The target is a DUF5615 domain-containing protein from an unclassified Chloroflexota bacterium, and the sequence shown may be only one domain of it.

Target sequence: MRLLVDEALASDELMARLRTAGHHVETTEKGVLDAAVWRYAQETELTVLTGNAGDFMAEAQRTPDHHGLLVVYGERDPVKRMRAADIAGAVEHVREVCGEVLRGARLALNEWRHPPDA

The binder is an antibody Fv, a heavy-chain and a light-chain variable domain.

Starting binder sequence: VH: QVQLVQSGAEVKKPGASVKVSCKASGYTIDNYFLSWVRQAPGQGIEWMGWILDKYGGINYAQKVQGRVTMTTDRSTSTAYMDLRSLRSDDTAVYYCARGRNNKKHPLEPDIGMGVWGQGTTVTVSS VL: DVVMTQSPLSLPVTLGQPASISCRSSQSLLESNGNIYLNWFQQRPGQSPRRLIYKVSNRDSGVPDRFSGSGSGTDFTLKISRVEAEDVGFYYCMQIYGMRATFGGGTKVEIK

Backbone model:
């Protein structure tokens, strides 16, 4: 997939795992406004991967044909908390089911931790 | 057998809202892509979006973004499409359709609409 | 969004003769996995649509073998080898690309 990982989520481990899985992965510098991050993603056809749904939800609503929004939500239960390996695995499961291009789709990655099964 | 049974016909005034239901049997409703489409009288078919509720997935078509909300209720095995701020050009037959093909091809897109509801006529007039 | 252009708009055919319906996309439908997700639907008068063909050329269960699909890139065709009376109705192509769908404008098949 072609991903723009929000700076706050972009750990060295996460970025390495995503690149090893064959994804094109970018991130932004600190202090870049969310609106600018979102605009860049649409101009370059990147799917946004963020831990902050609130900042990008309004942008997605204004951009119905966007290139995808993958959200990692905070978990109260530490066992359910998404680590870099869990996030990378969830991205792989999304790719397996939905493919490489996600026009207009919003997904909660927490729900993709395990492979979808029939 | 997999079946999708929709709610009955609706007549609405401009500016109102409509909520169409789609009751599923023979499968777990939130485990599959569920698409909504509509067909205006004498016109072709227009895709409105899909929901994949178990996996937190949503996608709305551009023409209806901001006016539509798609939800499921697993306890009643029912999906809902809520369309707000109705206009006369929202007059159509509305369909729900399930996308999943089969288990043999898990990497195929599941929004292919292999199983359809019977349709719900929504008329928007003053 | 991908635009699907369907032709002809109306197709009067003689019973027992072949029919051919064309659908063209505004861009390539080839996904990164090498697949093309183009479906064909039949809508008989007063009925819900029914899927005939998925992924360009695969017939759904219970679809007669007189229906076949073909195509690649941007050009796709539905063929009915011998039209029967029950084939009257509307036919639609639908594309899926990037998890978004659009339909062609439809083709009315009728017996002349």
């Amino acid at each position: 997939m072609r991903l723009l990982v929000d700076e706050a989520l972009a750990s060295d481990e996460l970025m390495a795992r995503l690149r090893t899985a064959g994804h094109h992965v970018e991130t932004t510098e600190k202090g870049v406004l969310d609106a600018a991050v979102w605009r860049y993603a649409q101009e370059t056809e990147l799917t946004v991967l963020t831990g902050n749904a609130g900042d990008f939800m309004a942008e997605a609503q204004r951009t119905p044909d966007h290139h995808g929004l993958l959200v990692v939500y905070g978990e109260r239960d530490p066992v359910k908390r998404m680590r870099a390996a869990d996030i990378a695995g969830a991205v792989e499961h999304v790719r397996e089911v939905c493919g490489e291009v996600l026009r207009g789709a919003r997904l909660a990655l927490n729900e993709w931790r395990h492979p979808p099964d029939a | 057998q997999v079946q999708l049974v929709q709610s009955g016909a609706e007549v609405k005034k401009p500016g109102a809202s409509v909520k169409v239901s789609c009751k599923a049997s023979g499968y777990t409703i939130d485990n599959y892509f569920l698409s909504w489409v509509r067909q205006a009288p004498g016109q072709g078919i227009e895709w409105m979006g899909w929901i994949l509720d178990k996996y937190g997935g949503i996608n709305y078509a551009q023409k209806v973004q901001g006016r539509v909300t798609m939800t499921t209720d697993r306890s009643t095995s029912t999906a809902y499409m809520d369309l707000r701020s109705l206009r006369s050009d929202d007059t159509a037959v509305y369909y729900c359709a399930r996308g999943r093909n089969n288990k043999k091809h898990p990497l195929e897109p599941d929004i292919g609409m292999g199983v359809w509801g019977q349709g719900t006529t929504v008329t928007v007039s003053s | 969004d991908v635009v699907m252009t369907q032709s002809p708009l109306s197709l009067p055919v003689t019973l027992g003769q072949p029919a051919s319906i064309s659908c063209r996309s505004s861009q390539s439908l080839l996904e990164s996995n090498g697949n093309i997700y183009l479906n064909w639907f039949q809508q008989r008068p007063g009925q819900s649509p029914r899927r005939l063909i998925y992924k360009v050329s695969n017939r759904d269960s219970g679809v007669p073998d007189r229906f076949s699909g073909s195509g690649s890139g941007t050009d796709f065709t539905l063929k009915i080898s011998r039209v029967e009376a029950e084939d009257v109705g509307f036919y639609y192509c639908m594309q899926i690309y990037g998890m978004r769908a659009t339909f062609g404008g439809g083709t009315k098949v009728e017996i002349k």

Residues are numbered sequentially along each chain as shown, not by an antibody scheme. Binder residues carry the prefix H: or L:, and target residues carry none. Every structure and every effect on binding described here is computed by a structure prediction model; nothing is measured.

The site is formed by the end of a target helix (Glu92 to Cys98), the loop after it (Gly99 to Ala105), a short strand (Arg106 to Ala108), and Glu111 and Trp112 just beyond. It mixes greasy patches, such as Val97 and Trp112, with charged residues, such as Glu96 and Arg103, and exposed backbone. In the starting model, H:Asn59 hydrogen-bonds through its side chain to the backbone of Arg103, H:Ile58 pairs backbone to backbone with Arg106, and H:Tyr55 and H:Leu52 lie against Trp112. On the light chain, L:Gly98 pairs with the backbone of Arg103, and L:Arg100 reaches the backbone of Pro64.

The first step tries L:G98D, in the third light-chain loop. L:G98D appears to strongly impair predicted binding to the target, so the parent sequence stays as it is. L:Gly98 sits close to the target and makes a backbone hydrogen bond with Arg103; the model cannot place L:Asp98 reliably. A likely reason is size: glycine has no side chain, and aspartate adds one at a close contact.

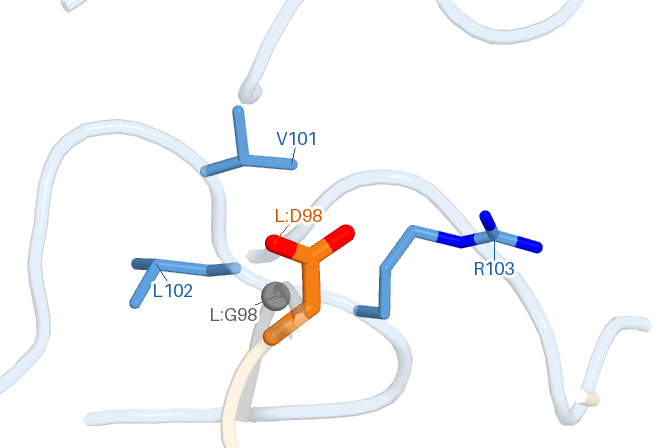
Close-up of L:G98D near target residues Val101, Leu102 and Arg103, with the old side chain in gray, the new one in orange and the target's residues in blue. In every panel, a dashed line is a polar contact in that particular model; a bond that most other predictions lack is treated as absent in the text.

The next step combines H:K103D + H:L107P, both in the third heavy-chain loop. Model says H:K103D + H:L107P greatly weakens the predicted interface with the target, and the parent sequence is kept. Before the change, H:Lys103 rests on Ala118 and H:Leu107 on Glu96. Afterward neither new residue has a dependable position. Proline restricts the backbone, which may disturb the loop, but the two mutations are not separated here.

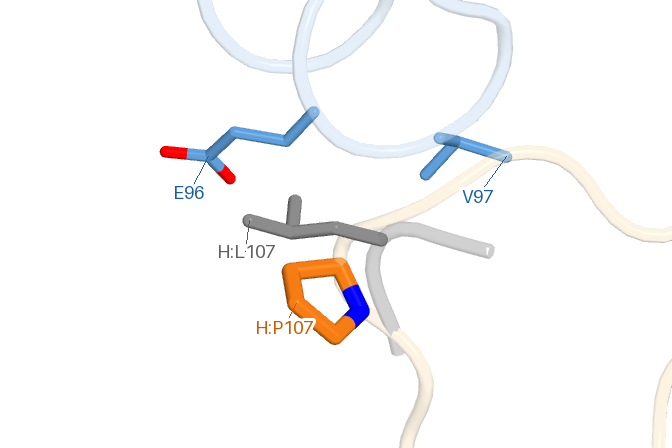
Close-up of H:L107P, with target residues Glu96 and Val97.

The same loop is the setting for H:P109L. The modeled complex suggests that H:P109L, versus the parent sequence, improves predicted binding to the target, so it is carried forward. The contacts do not explain why. H:Pro109 only grazes Val97, H:Leu109 has no lasting contact of its own, and neighboring H:Leu107 even loses its place against Glu96.

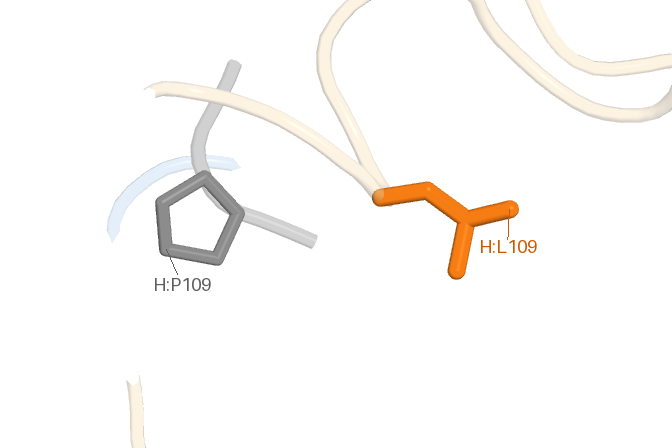
Close-up of H:P109L, with the old binder laid onto the new pose.

With H:Leu109 in place, the next step is H:L107P + H:E108H. H:L107P + H:E108H appears to impair predicted binding to the target, and the parent sequence remains. In this parent, H:Leu107 lies against Val97 and Trp112, whereas H:Pro107 holds neither. H:His108 makes only light contact with Glu96 and Val97, much as H:Glu108 did with Val97. Losing leucine's greasy contacts may contribute, though the pair cannot be untangled.

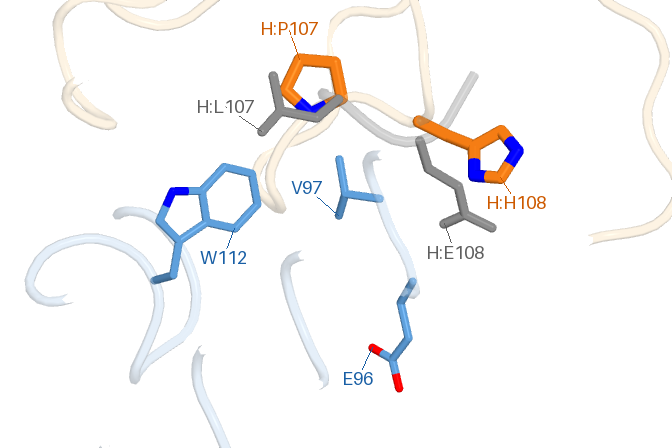
Close-up of H:L107P + H:E108H, with target residues Glu96, Val97 and Trp112.

Now one mutation falls on each chain: H:Y55K in the second heavy-chain loop and L:E31R in the first light-chain loop. Model says H:Y55K + L:E31R strengthens the predicted interface with the target, and both become part of the parent sequence. H:Tyr55 gives up contacts with Glu111 and Trp112 and backbone hydrogen bonds to Ala108 and Trp112. H:Lys55 instead lies against Tyr73, and its backbone bonds to Arg106. L:Glu31 has no lasting contact, while L:Arg31 covers Glu96, Val97 and Cys98 and its side chain hydrogen-bonds to the backbone of Val97. A positive charge plausibly suits the neighborhood of Glu96 better than a negative one. The whole pose shifts, however, and the gain cannot be assigned to either mutation.

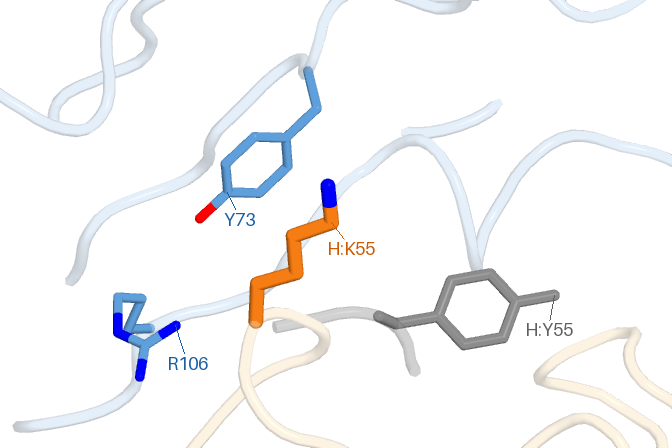
Close-up of H:Y55K, with the old binder laid onto the new pose and target residues Tyr73 and Arg106.

The following step is L:Y37M, also in the first light-chain loop. The modeled complex suggests that L:Y37M, versus the parent sequence, greatly loosens predicted binding to the target, and it is dropped. L:Tyr37 rests on Val97; L:Met37 makes no lasting contact. The pose shifts too, and H:Lys55 loses both Tyr73 and its backbone bond to Arg106. Methionine is also nonpolar, so greasiness alone does not seem enough; the loss of the aromatic ring may matter.

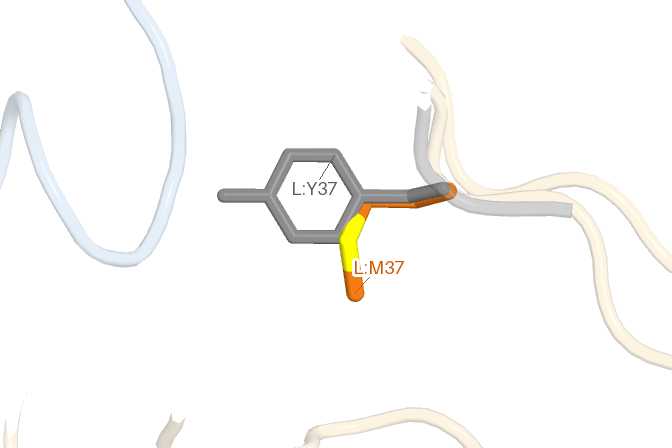
Close-up of L:Y37M, with the old binder laid onto the new pose.

Position 98 of the light chain returns with L:G98V. L:G98V appears to impair predicted binding to the target, and the parent sequence is unchanged. L:Gly98 now pairs backbone to backbone with Cys98. With valine, that pairing moves to Arg103, and the new side chain lies against Val101 and Arg103. Extra contact therefore brings no predicted benefit. As with aspartate, the added bulk may be the problem, here without any added charge.

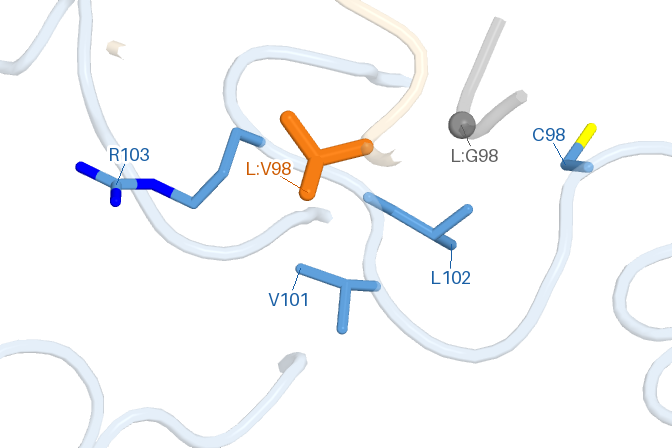
Close-up of L:G98V, with target residues Cys98, Val101, Leu102 and Arg103.

Next comes H:W50A, at the base of the second heavy-chain loop. Model says H:W50A strengthens the predicted interface with the target, and it joins the parent sequence. H:Trp50 lies against Leu107, and H:Ala50 touches nothing lastingly. Yet H:Leu52 and H:Leu109 now both rest on Trp112, and the backbone of H:Gly56 bonds to Trp112. Some contacts disappear, including the one between H:Leu52 and Glu111. One reading is that the much smaller alanine leaves room for neighbors to settle around Trp112.

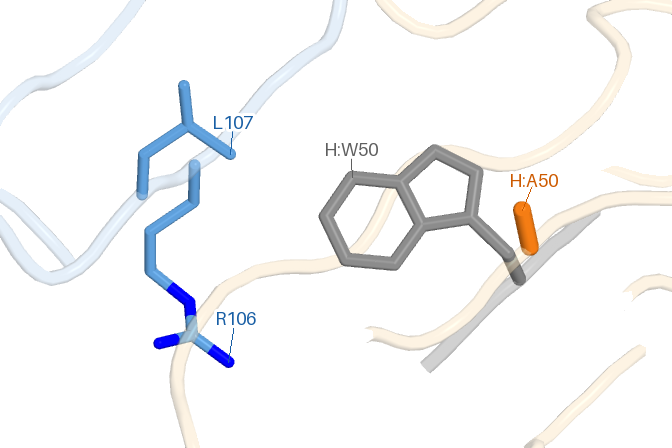
Close-up of H:W50A, with target residues Arg106 and Leu107.

The next step pairs H:N59W, in the second heavy-chain loop, with H:I111F, in the third. The modeled complex suggests that H:N59W + H:I111F, versus the parent sequence, greatly loosens predicted binding to the target, so neither is kept. H:Asn59 uses its side chain to hydrogen-bond to the backbone of Arg103 and sits against Gly104 and Ala105, while H:Ile111 covers Val97. Neither replacement is placed reliably. Tryptophan is far larger than asparagine and may not fit, but this step alone cannot show which mutation does the harm.

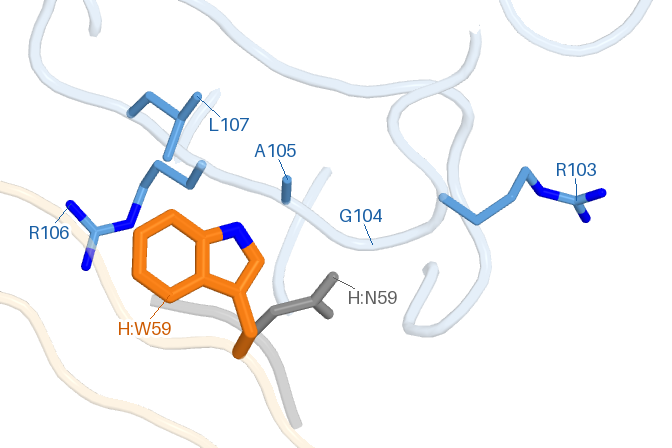
Close-up of H:N59W, with target residues Arg103, Gly104, Ala105, Arg106 and Leu107.

H:L107Y revisits a position seen earlier. H:L107Y appears to have about no effect on predicted binding to the target, and the parent sequence is retained. H:Leu107 now only brushes Pro115, and H:Tyr107 settles on Pro116. Exchanging one slight contact at the edge for another plausibly changes little.

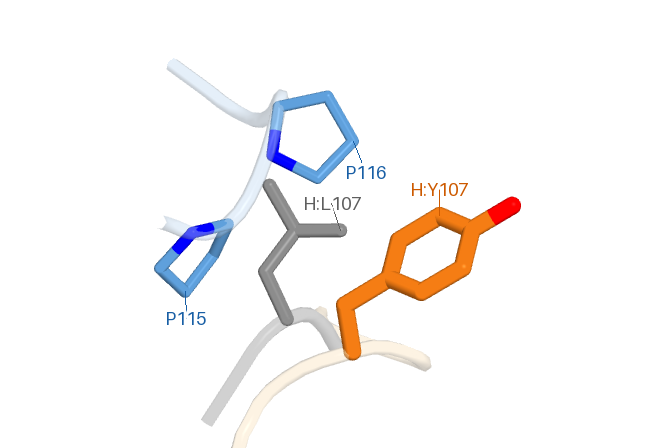
Close-up of H:L107Y, with target residues Pro115 and Pro116.

L:R100E reverses a charge in the third light-chain loop. Model says L:R100E greatly weakens the predicted interface with the target, and it is rejected. L:Arg100 lies along Arg103 and hydrogen-bonds through its side chain to that residue's backbone. L:Glu100 gives this up for a salt bridge with Arg103, and L:Asp1 forms another. On charge alone the swap looks favorable, so the contacts do not account for so large a loss.

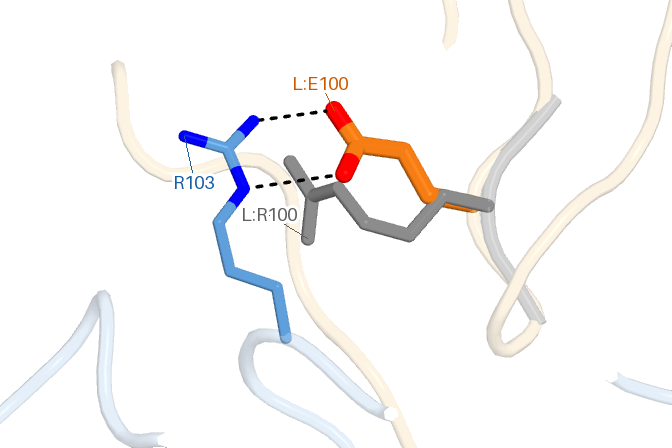
Close-up of L:R100E, with target residue Arg103.

The next step joins H:R100G, in the third heavy-chain loop, to L:G98D. The modeled complex suggests that H:R100G + L:G98D, versus the parent sequence, greatly loosens predicted binding to the target, and the parent sequence stands. Heavy-chain position 100 has no lasting contact before or after. L:Asp98 lies against Val101 and Arg103, but H:Gly56 loses its backbone bonds to Ala108 and Trp112, and H:Ile111 leaves Val97. The pair is not separated, though the result agrees with the other side chains tried at L:98.

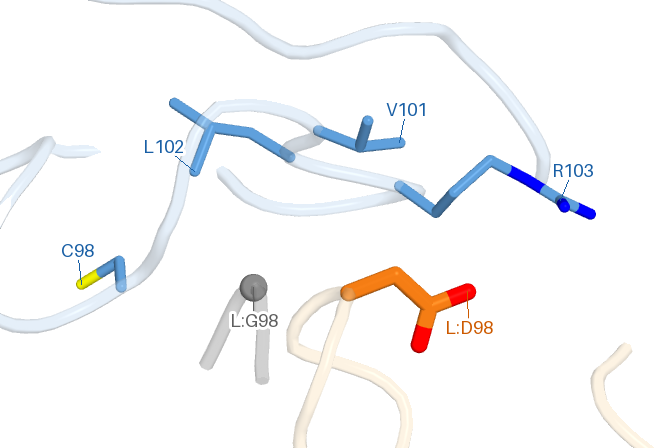
Close-up of L:G98D, with target residues Cys98, Val101, Leu102 and Arg103.

H:N59Y tests heavy-chain position 59 by itself. H:N59Y appears to strongly impair predicted binding to the target, and asparagine stays. H:Tyr59 keeps contact with Ala105 but loses Gly104 and the hydrogen bond to the backbone of Arg103. Backbone bonds from H:Gly56 and H:Ile58 vanish as well. Tyrosine is polar too, so its larger size is the likelier difficulty.

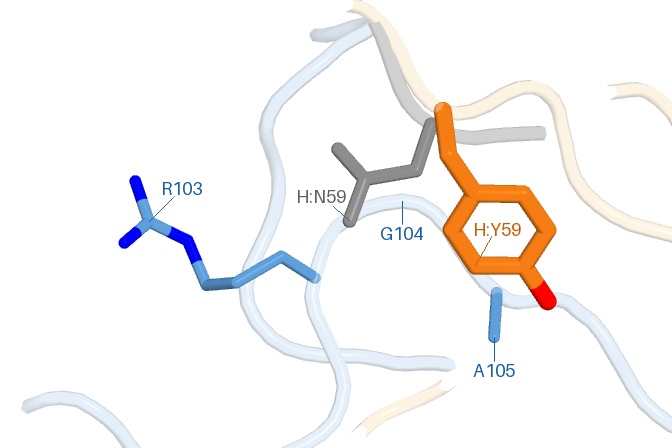
Close-up of H:N59Y, with the old binder laid onto the new pose and target residues Arg103, Gly104 and Ala105.

H:I111R likewise tests a single position, in the third heavy-chain loop. Model says H:I111R greatly weakens the predicted interface with the target, and isoleucine remains. H:Ile111 rests on Val97, while H:Arg111 finds no lasting contact. H:Leu109 also leaves Trp112, L:Arg31 leaves Glu96, and L:Tyr37 leaves Val97. A charged side chain is probably a poor partner for nonpolar Val97.

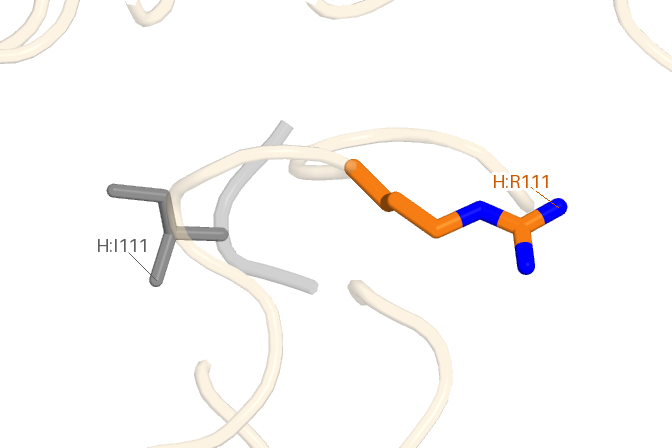
Close-up of H:I111R, with the old binder laid onto the new pose.

The best design overall therefore carries H:W50A, H:Y55K, H:P109L and L:E31R, and its predicted binding is far better than that of the starting sequence.

Best design sequence: VH: QVQLVQSGAEVKKPGASVKVSCKASGYTIDNYFLSWVRQAPGQGIEWMGAILDKKGGINYAQKVQGRVTMTTDRSTSTAYMDLRSLRSDDTAVYYCARGRNNKKHPLELDIGMGVWGQGTTVTVSS VL: DVVMTQSPLSLPVTLGQPASISCRSSQSLLRSNGNIYLNWFQQRPGQSPRRLIYKVSNRDSGVPDRFSGSGSGTDFTLKISRVEAEDVGFYYCMQIYGMRATFGGGTKVEIK

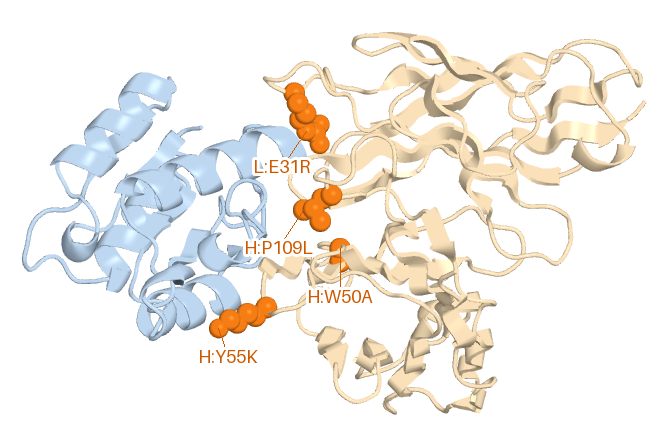
The whole final complex, with the target in pale blue, the binder in pale orange, and the side chains that differ from the start shown as orange spheres.

What the predictions favor at this target is a greasy core framed by precise polar contacts. Around Val97, they favor isoleucine at H:111, where arginine fares far worse, and an aromatic tyrosine at L:37, where methionine does. Phenylalanine at H:111 was tried only alongside another mutation, so it remains unresolved. Around Trp112, H:Leu52 and H:Leu109 supply nonpolar cover, and a small alanine at H:50 is preferred to tryptophan.

Along the Arg103 to Ala105 loop, H:59 wants a compact polar side chain: asparagine reaches the backbone, and large aromatics are best avoided. L:98 wants glycine, since neither aspartate nor valine is tolerated well. L:100 favors arginine over glutamate, even though glutamate can pair with Arg103. Near Glu96, a positively charged arginine at L:31 looks suitable, but its benefit is predicted only together with lysine at H:55. H:107 accepts leucine or tyrosine about equally, while proline appears only in losing pairs and is a doubtful choice. The broader lesson is to protect the contacts that hold the backbone and Val97, and not to assume that a bigger side chain or a new salt bridge improves predicted binding.